# Side-chain replacements in a nanobody against leucine-responsive regulatory protein

The target is the leucine-responsive regulatory protein from Alphaproteobacteria.

Target sequence: MLDEFDIRILRAIQRSGDLTQAQLAEKVHLSASQCARRLERLRRDGYIGRTVTLLDREKLGLAVLAHLLISLREHQREQNEAFRKFVMDAPEVLECHMQSGDIDLLLKVAVRDLDALADFIDRLIGVTGGLAALRSSIVLRSIKTSNELAVD

Starting nanobody, numbered sequentially along the chain: EVQLQASGGGLVQAGGSLRLSCAASGSGFSVLSWAWYRQSPGKERELVAKSKGEKTTYADSVKGRFTISNDAAKNTVDLQMNSLKPEDTAVYYCNALLFRVNAFTLEFELVWGQGTQVTVSS

Modelled complex:
Amino acid sequence: MLDEFDIRILRAIQRSGDLTQAQLAEKVHLSASQCARRLERLRRDGYIGRTVTLLDREKLGLAVLAHLLISLREHQREQNEAFRKFVMDAPEVLECHMQSGDIDLLLKVAVRDLDALADFIDRLIGVTGGLAALRSSIVLRSIKTSNELAVD
Amino acid sequence: EVQLQASGGGLVQAGGSLRLSCAASGSGFSVLSWAWYRQSPGKERELVAKSKGEKTTYADSVKGRFTISNDAAKNTVDLQMNSLKPEDTAVYYCNALLFRVNAFTLEFELVWGQGTQVTVSS
Repeated sequence: MLDEFDIRILRAIQRSGDLTQAQLAEKVHLSASQCARRLERLRRDGYIGRTVTLLDREKLGLAVLAHLLISLREHQREQNEAFRKFVMDAPEVLECHMQSGDIDLLLKVAVRDLDALADFIDRLIGVTGGLAALRSSIVLRSIKTSNELAVD
Repeated sequence: EVQLQASGGGLVQAGGSLRLSCAASGSGFSVLSWAWYRQSPGKERELVAKSKGEKTTYADSVKGRFTISNDAAKNTVDLQMNSLKPEDTAVYYCNALLFRVNAFTLEFELVWGQGTQVTVSS
């Protein structure tokens, strides 16, 4: 059960993952010992997941960000282990979602350029023995990207 | 809207030859790659040949016997199948990976042609 101070902690660590415990405690108006105990409990209870560092995609030369909209053939909906393994192993794939509606899967991929995107698509088609349909949409401009969840 | 029209299948004796053709109709796109797949009853669809730019790729079972070629001006791909064996009997499908540019979008799209039956008798 989250109280007001737990919520303050969760909000703060989402915004600045590099805060020391002392800095966090000051920011949320707790003693260092209270903050440490709450952090331990929040981690144990599964509210706080793994910590990662976000990198700048464009400075790393990954200039193309794209979404792939994929429809599977009928038998692939039952048996798609090759697809799942390819996606799990592919560093180009940032996200893969099975979704409702006319499209079965949505992938988010980051690559160096359009040739690399075409090459990735060719490999994906090859691993699956062909898809029912695939379309890509290239991101022209990212207006908002956030990992921050609303916590109340 | 892009459609692929496949043709050229039929019945042939072992050792014979067939030429399959696939044409893309429509406008506002270019074809980045062509592929031929085949599927026998009760088996999974498998890649036969792929053409992308100057590169071609063939399944081991057809190397030396089949040749894929394309004509960018006509938006067609052909599969020349020589020294046919009964094991080559299947429904053959072409596909194409298209590239479109319109307004503010850049798109890759996969499209398939209808199947054409190839039957190789002993």

Every structure here is modelled, and every statement about binding is a prediction from those models, not a measurement.

## 1. L to Y at position 97, F to I at position 104

If you make these two CDR3 replacements, predicted binding to the target drops sharply. Binder L97 rests against target I121, while binder F104 only grazes target L140. The mutant yields no reliable bound structure, so there are no new contacts to explain the drop, and neither replacement can be singled out. The starting design remains the current lead.

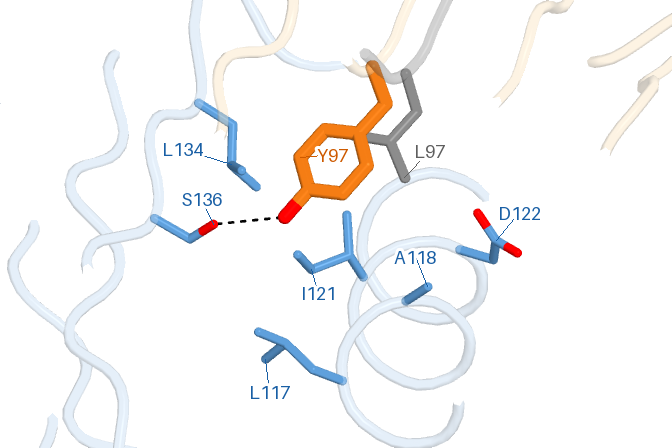
L to Y at position 97 near target A118, I121 and D122, with the old side chain gray, the new one orange and target residues blue. Each close-up shows one of several predicted models, with close polar atoms joined by dashes; the description keeps to bonds found in a majority of the models.

## 2. K to Y at position 52

Binding-wise, this CDR2 mutant is predicted to be improved. Binder K52 forms a salt bridge with target D119. Y52 instead hydrogen-bonds to both the side chain and backbone of D119, and lies against target D119 and D122. This acidic stretch of helix appears to favor a ring carrying a hydrogen-bond donor over a flexible positive charge. The mutant becomes the current lead.

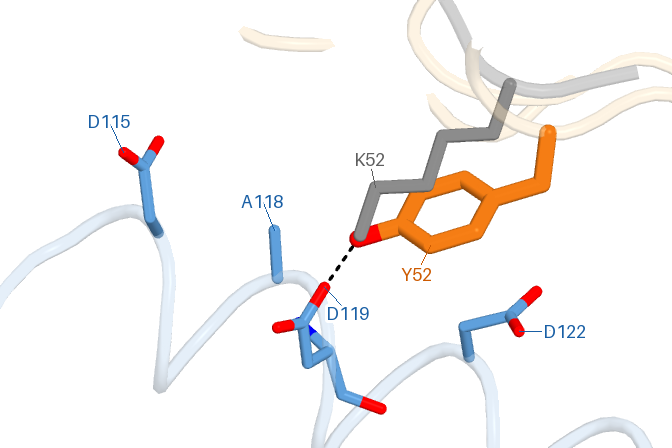
K to Y at position 52, with target D115, A118, D119 and D122.

## 3. L to V at position 106, F to V at position 108

With these two CDR3 replacements, predicted binding goes down steeply. Binder V106 keeps touching target I138, adds a backbone hydrogen bond to it, and trades target L114 for L140. Binder V108 keeps its backbone's hydrogen bonds to target S136 but loses the ring's packing against target L117, A118, I121 and S136. Uncovering that largely nonpolar patch is a plausible cause, though the two replacements are not tested separately. Neither is kept.

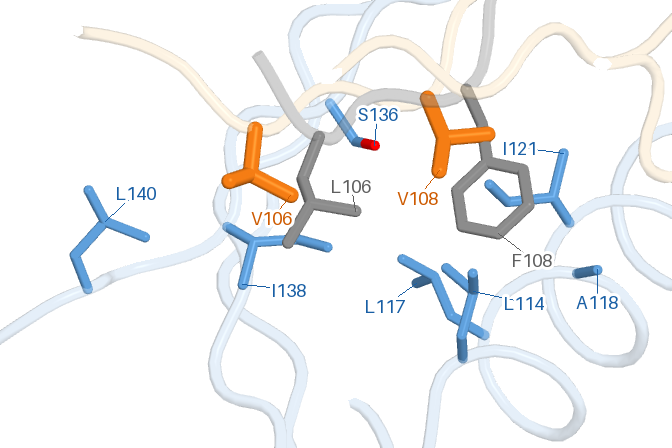
L to V at position 106 and F to V at position 108, with target L114, L117, I121, S136 and I138.

## 4. E to D at position 107, E to L at position 109

As a result of these CDR3 replacements, predicted affinity increases. Binder D107 lies against target R135, as E107 does. Binder E109 only skims target L134 and R135, whereas L109 settles against R135, perhaps along the nonpolar part of its side chain. In the binder's framework, W112 gains packing with target L131, and E44 loses a hydrogen bond to target H75. The credit cannot be divided, and both replacements enter the current lead.

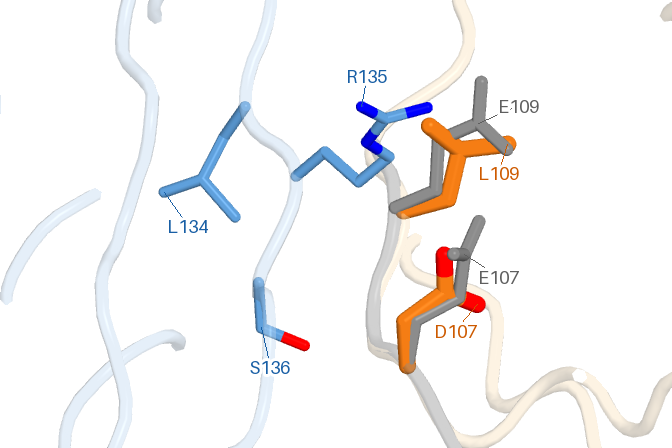
E to D at position 107 and E to L at position 109, with target L134, R135 and S136.

## 5. F to Y at position 108

If this replacement is made, binding is expected to be poorer. Binder Y108 retains most of the contacts of F108, but exchanges packing against target L114 for a hydrogen bond to its backbone. Burying a hydroxyl in such nonpolar surroundings may cost more than the new bond returns. The current lead keeps F108.

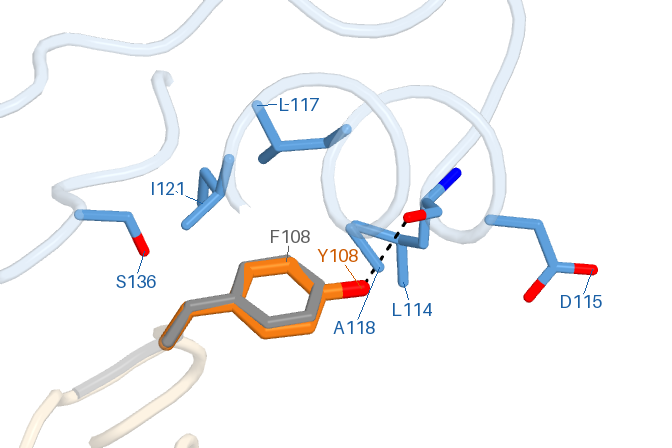
F to Y at position 108, with target L114, L117, A118, I121 and S136.

## 6. F to N at position 108

This mutant's modelled binding falls far short of the current lead's. Binder N108 still touches target I121 and S136 and adds a hydrogen bond to S136, but no longer reaches target L114, L117 or A118. A new contact between binder L97 and target I125 does not compensate. The site seems to need a large hydrophobic side chain, and F108 stays.

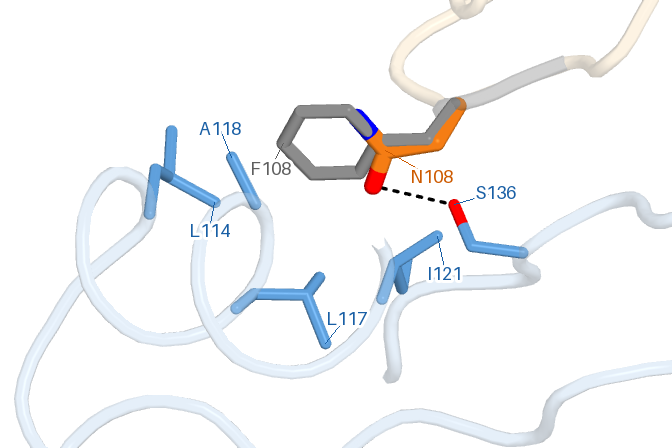
F to N at position 108, with target L114, L117, A118, I121 and S136.

## 7. K to H at position 50

If you make this CDR2 replacement, predicted binding goes up. The salt bridge from binder K50 to target D122 gives way to a hydrogen bond from H50. Binder S33, in CDR1, now also hydrogen-bonds to D122, and binder L97 gains contact with target I125. The more compact H may let its neighbors fit the helix more closely. H50 joins the current lead.

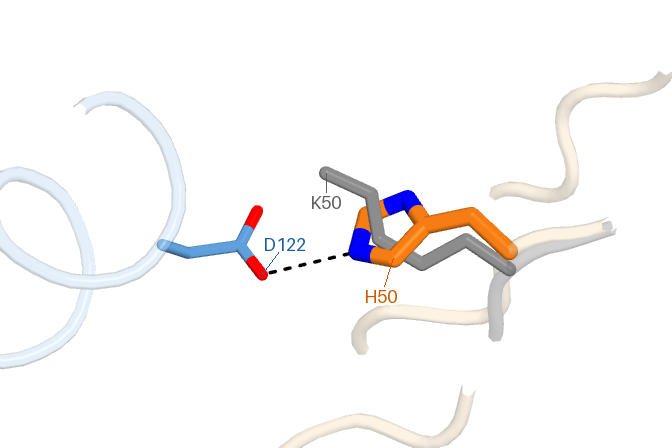
K to H at position 50, with target D122.

## 8. L to F at position 106

In predicted binding, this mutant is essentially unchanged. Binder L106 leans on target I138, and F106 reaches target L114 as well. Binder F99 and F108 already touch L114, which may be why more coverage adds little. The current lead keeps L106.

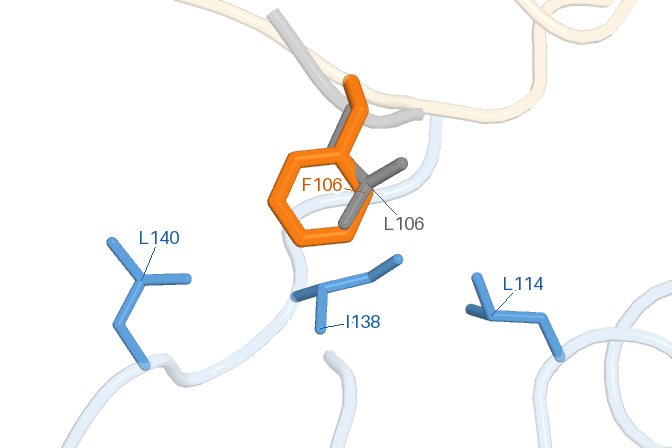
L to F at position 106, with target L114, I138 and L140.

## 9. Y to K at position 52, F to Y at position 108

With this pair of replacements, computed binding goes far down. Binder K52 offers a salt bridge to target D119 in place of the ring's packing and hydrogen bonds, and binder Y108 again swaps packing against target L114 for a bond to its backbone. Binder Y37 and H50 lose hydrogen bonds to target G130 and D122, respectively, and binder L97 leaves target I125. Y108 is unfavorable alone in mutant 5, but this pair does not reveal each replacement's share. Both are dropped.

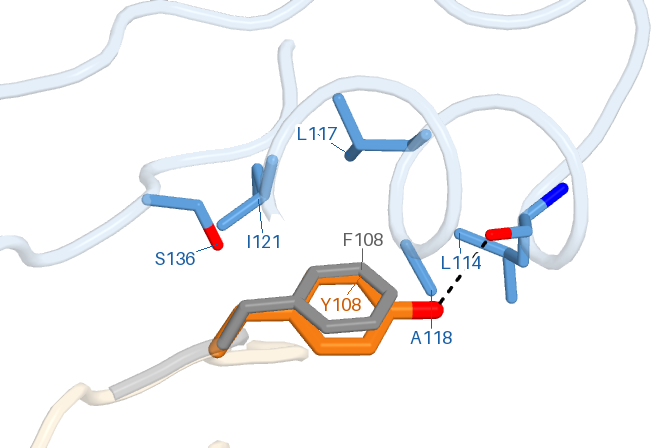
F to Y at position 108, with target L114, L117, A118, I121 and S136.

## 10. L to E at position 110

As a result of this CDR3 replacement, predicted affinity decreases greatly. Binder L110 nestles among target I125, L131 and L134, and pairs its backbone with that of L134. The mutant cannot be placed on the target with confidence, plausibly because a carboxylate would have to shed its water to enter this hydrophobic cluster. L110 stays.

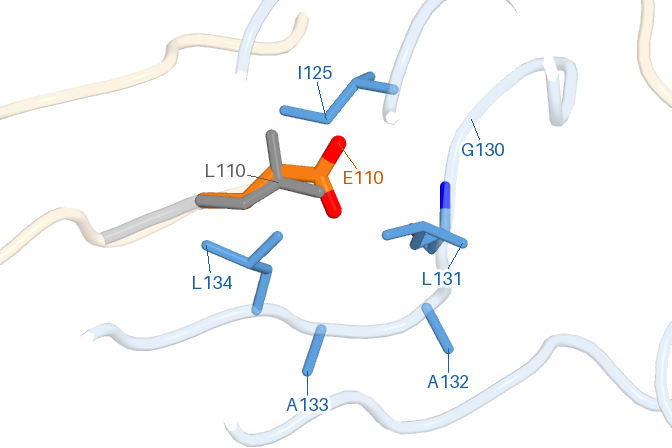
L to E at position 110, with the mutant overlaid on the current lead's pose beside target I125, L131 and L134.

## 11. Y to F at position 52, D to N at position 107

If these replacements are made, binding is expected to be much poorer. Binder F52 touches target A118, D119 and D122 but lacks the hydroxyl that bonds to D119. In the current lead, binder D107 forms a salt bridge with target R135 and touches target S136, while neutral N107 hardly reaches either. Binder L97 and F108 also lose contact with target I125 and L114, respectively. Either lost polar interaction could matter, and neither replacement is kept.

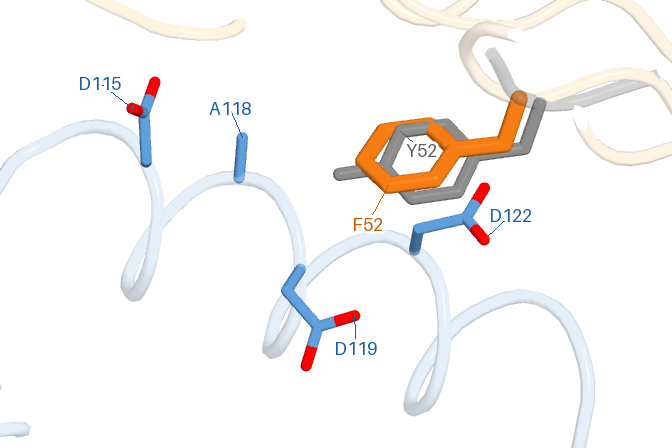
Y to F at position 52, with target D115, A118, D119 and D122.

## 12. L to I at position 97

This mutant's predicted binding underperforms the current lead's. Both side chains touch target I121 and I125, so their direct contacts do not explain the difference. Elsewhere, binder S33 loses its hydrogen bond to target D122 and binder L110 picks up target A133, suggesting that branching nearer the backbone shifts the fit. L97 is retained.

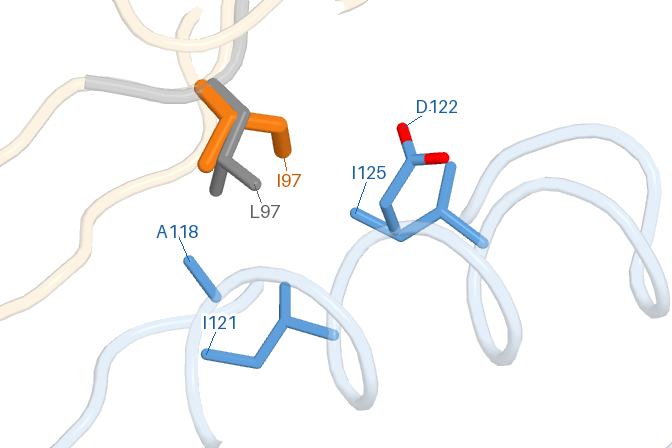
L to I at position 97, with target A118, I121, D122 and I125.

## 13. R to N at position 100

If you make this CDR3 replacement, modelled binding goes down. Binder R100 sits near the like charge of target R135, while N100 makes no lasting contact with the target. Although that apparent repulsion disappears, binder L106 loses target I138, and binder W112 loses a hydrogen bond to the backbone of target A132. R100 may help shape the loop, and it stays in the current lead.

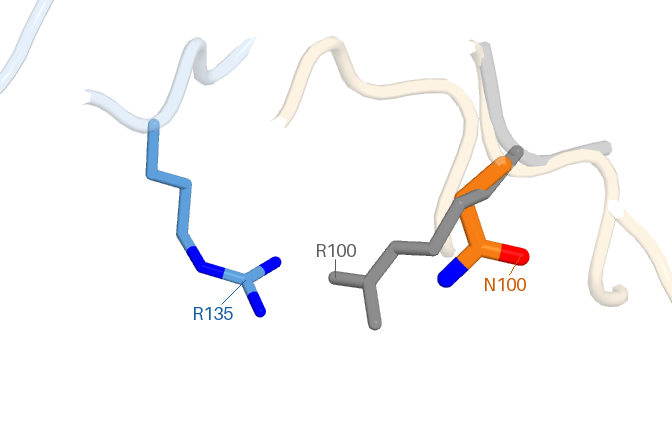
R to N at position 100, with target R135.

## 14. Y to K at position 52

Binding-wise, this mutant is predicted to be severely impaired. Binder K52 forms salt bridges with target D115 and D119 but gives up the ring's packing and hydrogen bonds. Among other shifts, binder L97 trades target I125 for A118, and binder Y37 loses its hydrogen bond to target G130. As in mutant 2, charge pairing seems a poor substitute for the fit of Y52, which is kept.

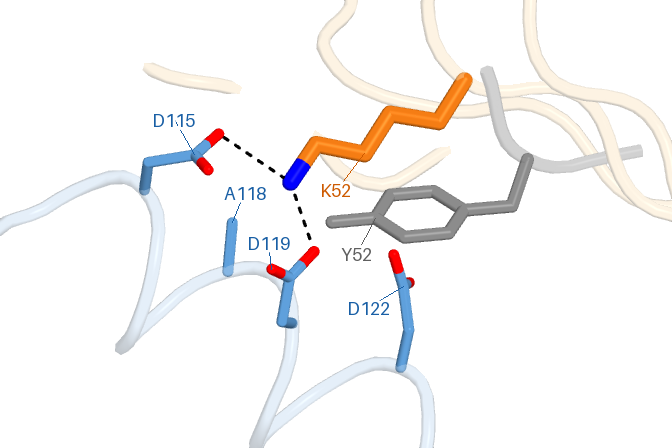
Y to K at position 52, with target D115, A118, D119 and D122.

## 15. F to W at position 99

With this CDR3 replacement, predicted binding stays about where it is. Binder F99 touches target L114, and the larger W99 extends to target I138 too. As at position 106, extra aromatic surface appears to be tolerated without benefit. The current lead keeps F99.

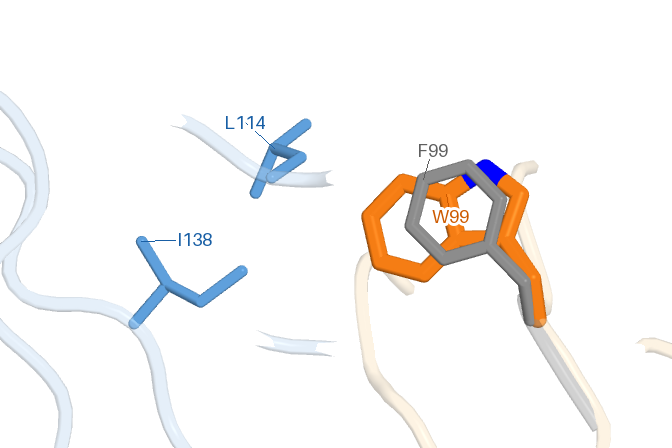
F to W at position 99, with target L114 and I138.

## The final design and what this target wants

The best design is mutant 7, which carries K to H at position 50, K to Y at position 52, E to D at position 107 and E to L at position 109. It is predicted to bind far better than the starting nanobody, and its interface is modelled with confidence.

Final sequence: EVQLQASGGGLVQAGGSLRLSCAASGSGFSVLSWAWYRQSPGKERELVAHSYGEKTTYADSVKGRFTISNDAAKNTVDLQMNSLKPEDTAVYYCNALLFRVNAFTLDFLLVWGQGTQVTVSS

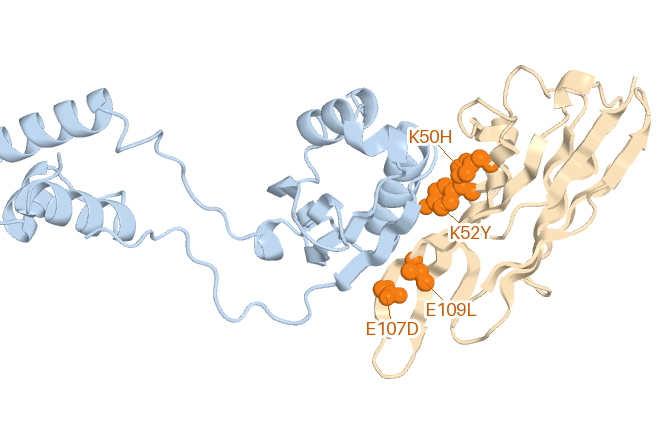
The whole final complex, with the target pale blue, the binder pale orange and the side chains that differ from the start as orange spheres.

The predictions favor a hydrophobic CDR3 face whose backbone pairs with the target strand at L134 and S136. Binder position 108 does best with F against target L114, L117, A118 and I121, and binder positions 97 and 110 with L around target I125. Binder positions 99 and 106 accept larger aromatic side chains without gain.

Facing target D119 and D122, the models prefer hydrogen-bonding rings to K, namely Y at binder position 52 and H at 50. Beside target R135 they favor binder D107 and L109, which are introduced only as a pair.

The predictions argue against small or polar side chains at binder position 108, a negative charge at 110, I at 97, and replacing R100 with N merely to relieve a like-charge contact. An added hydrogen bond or salt bridge is not expected to help here when it costs close packing.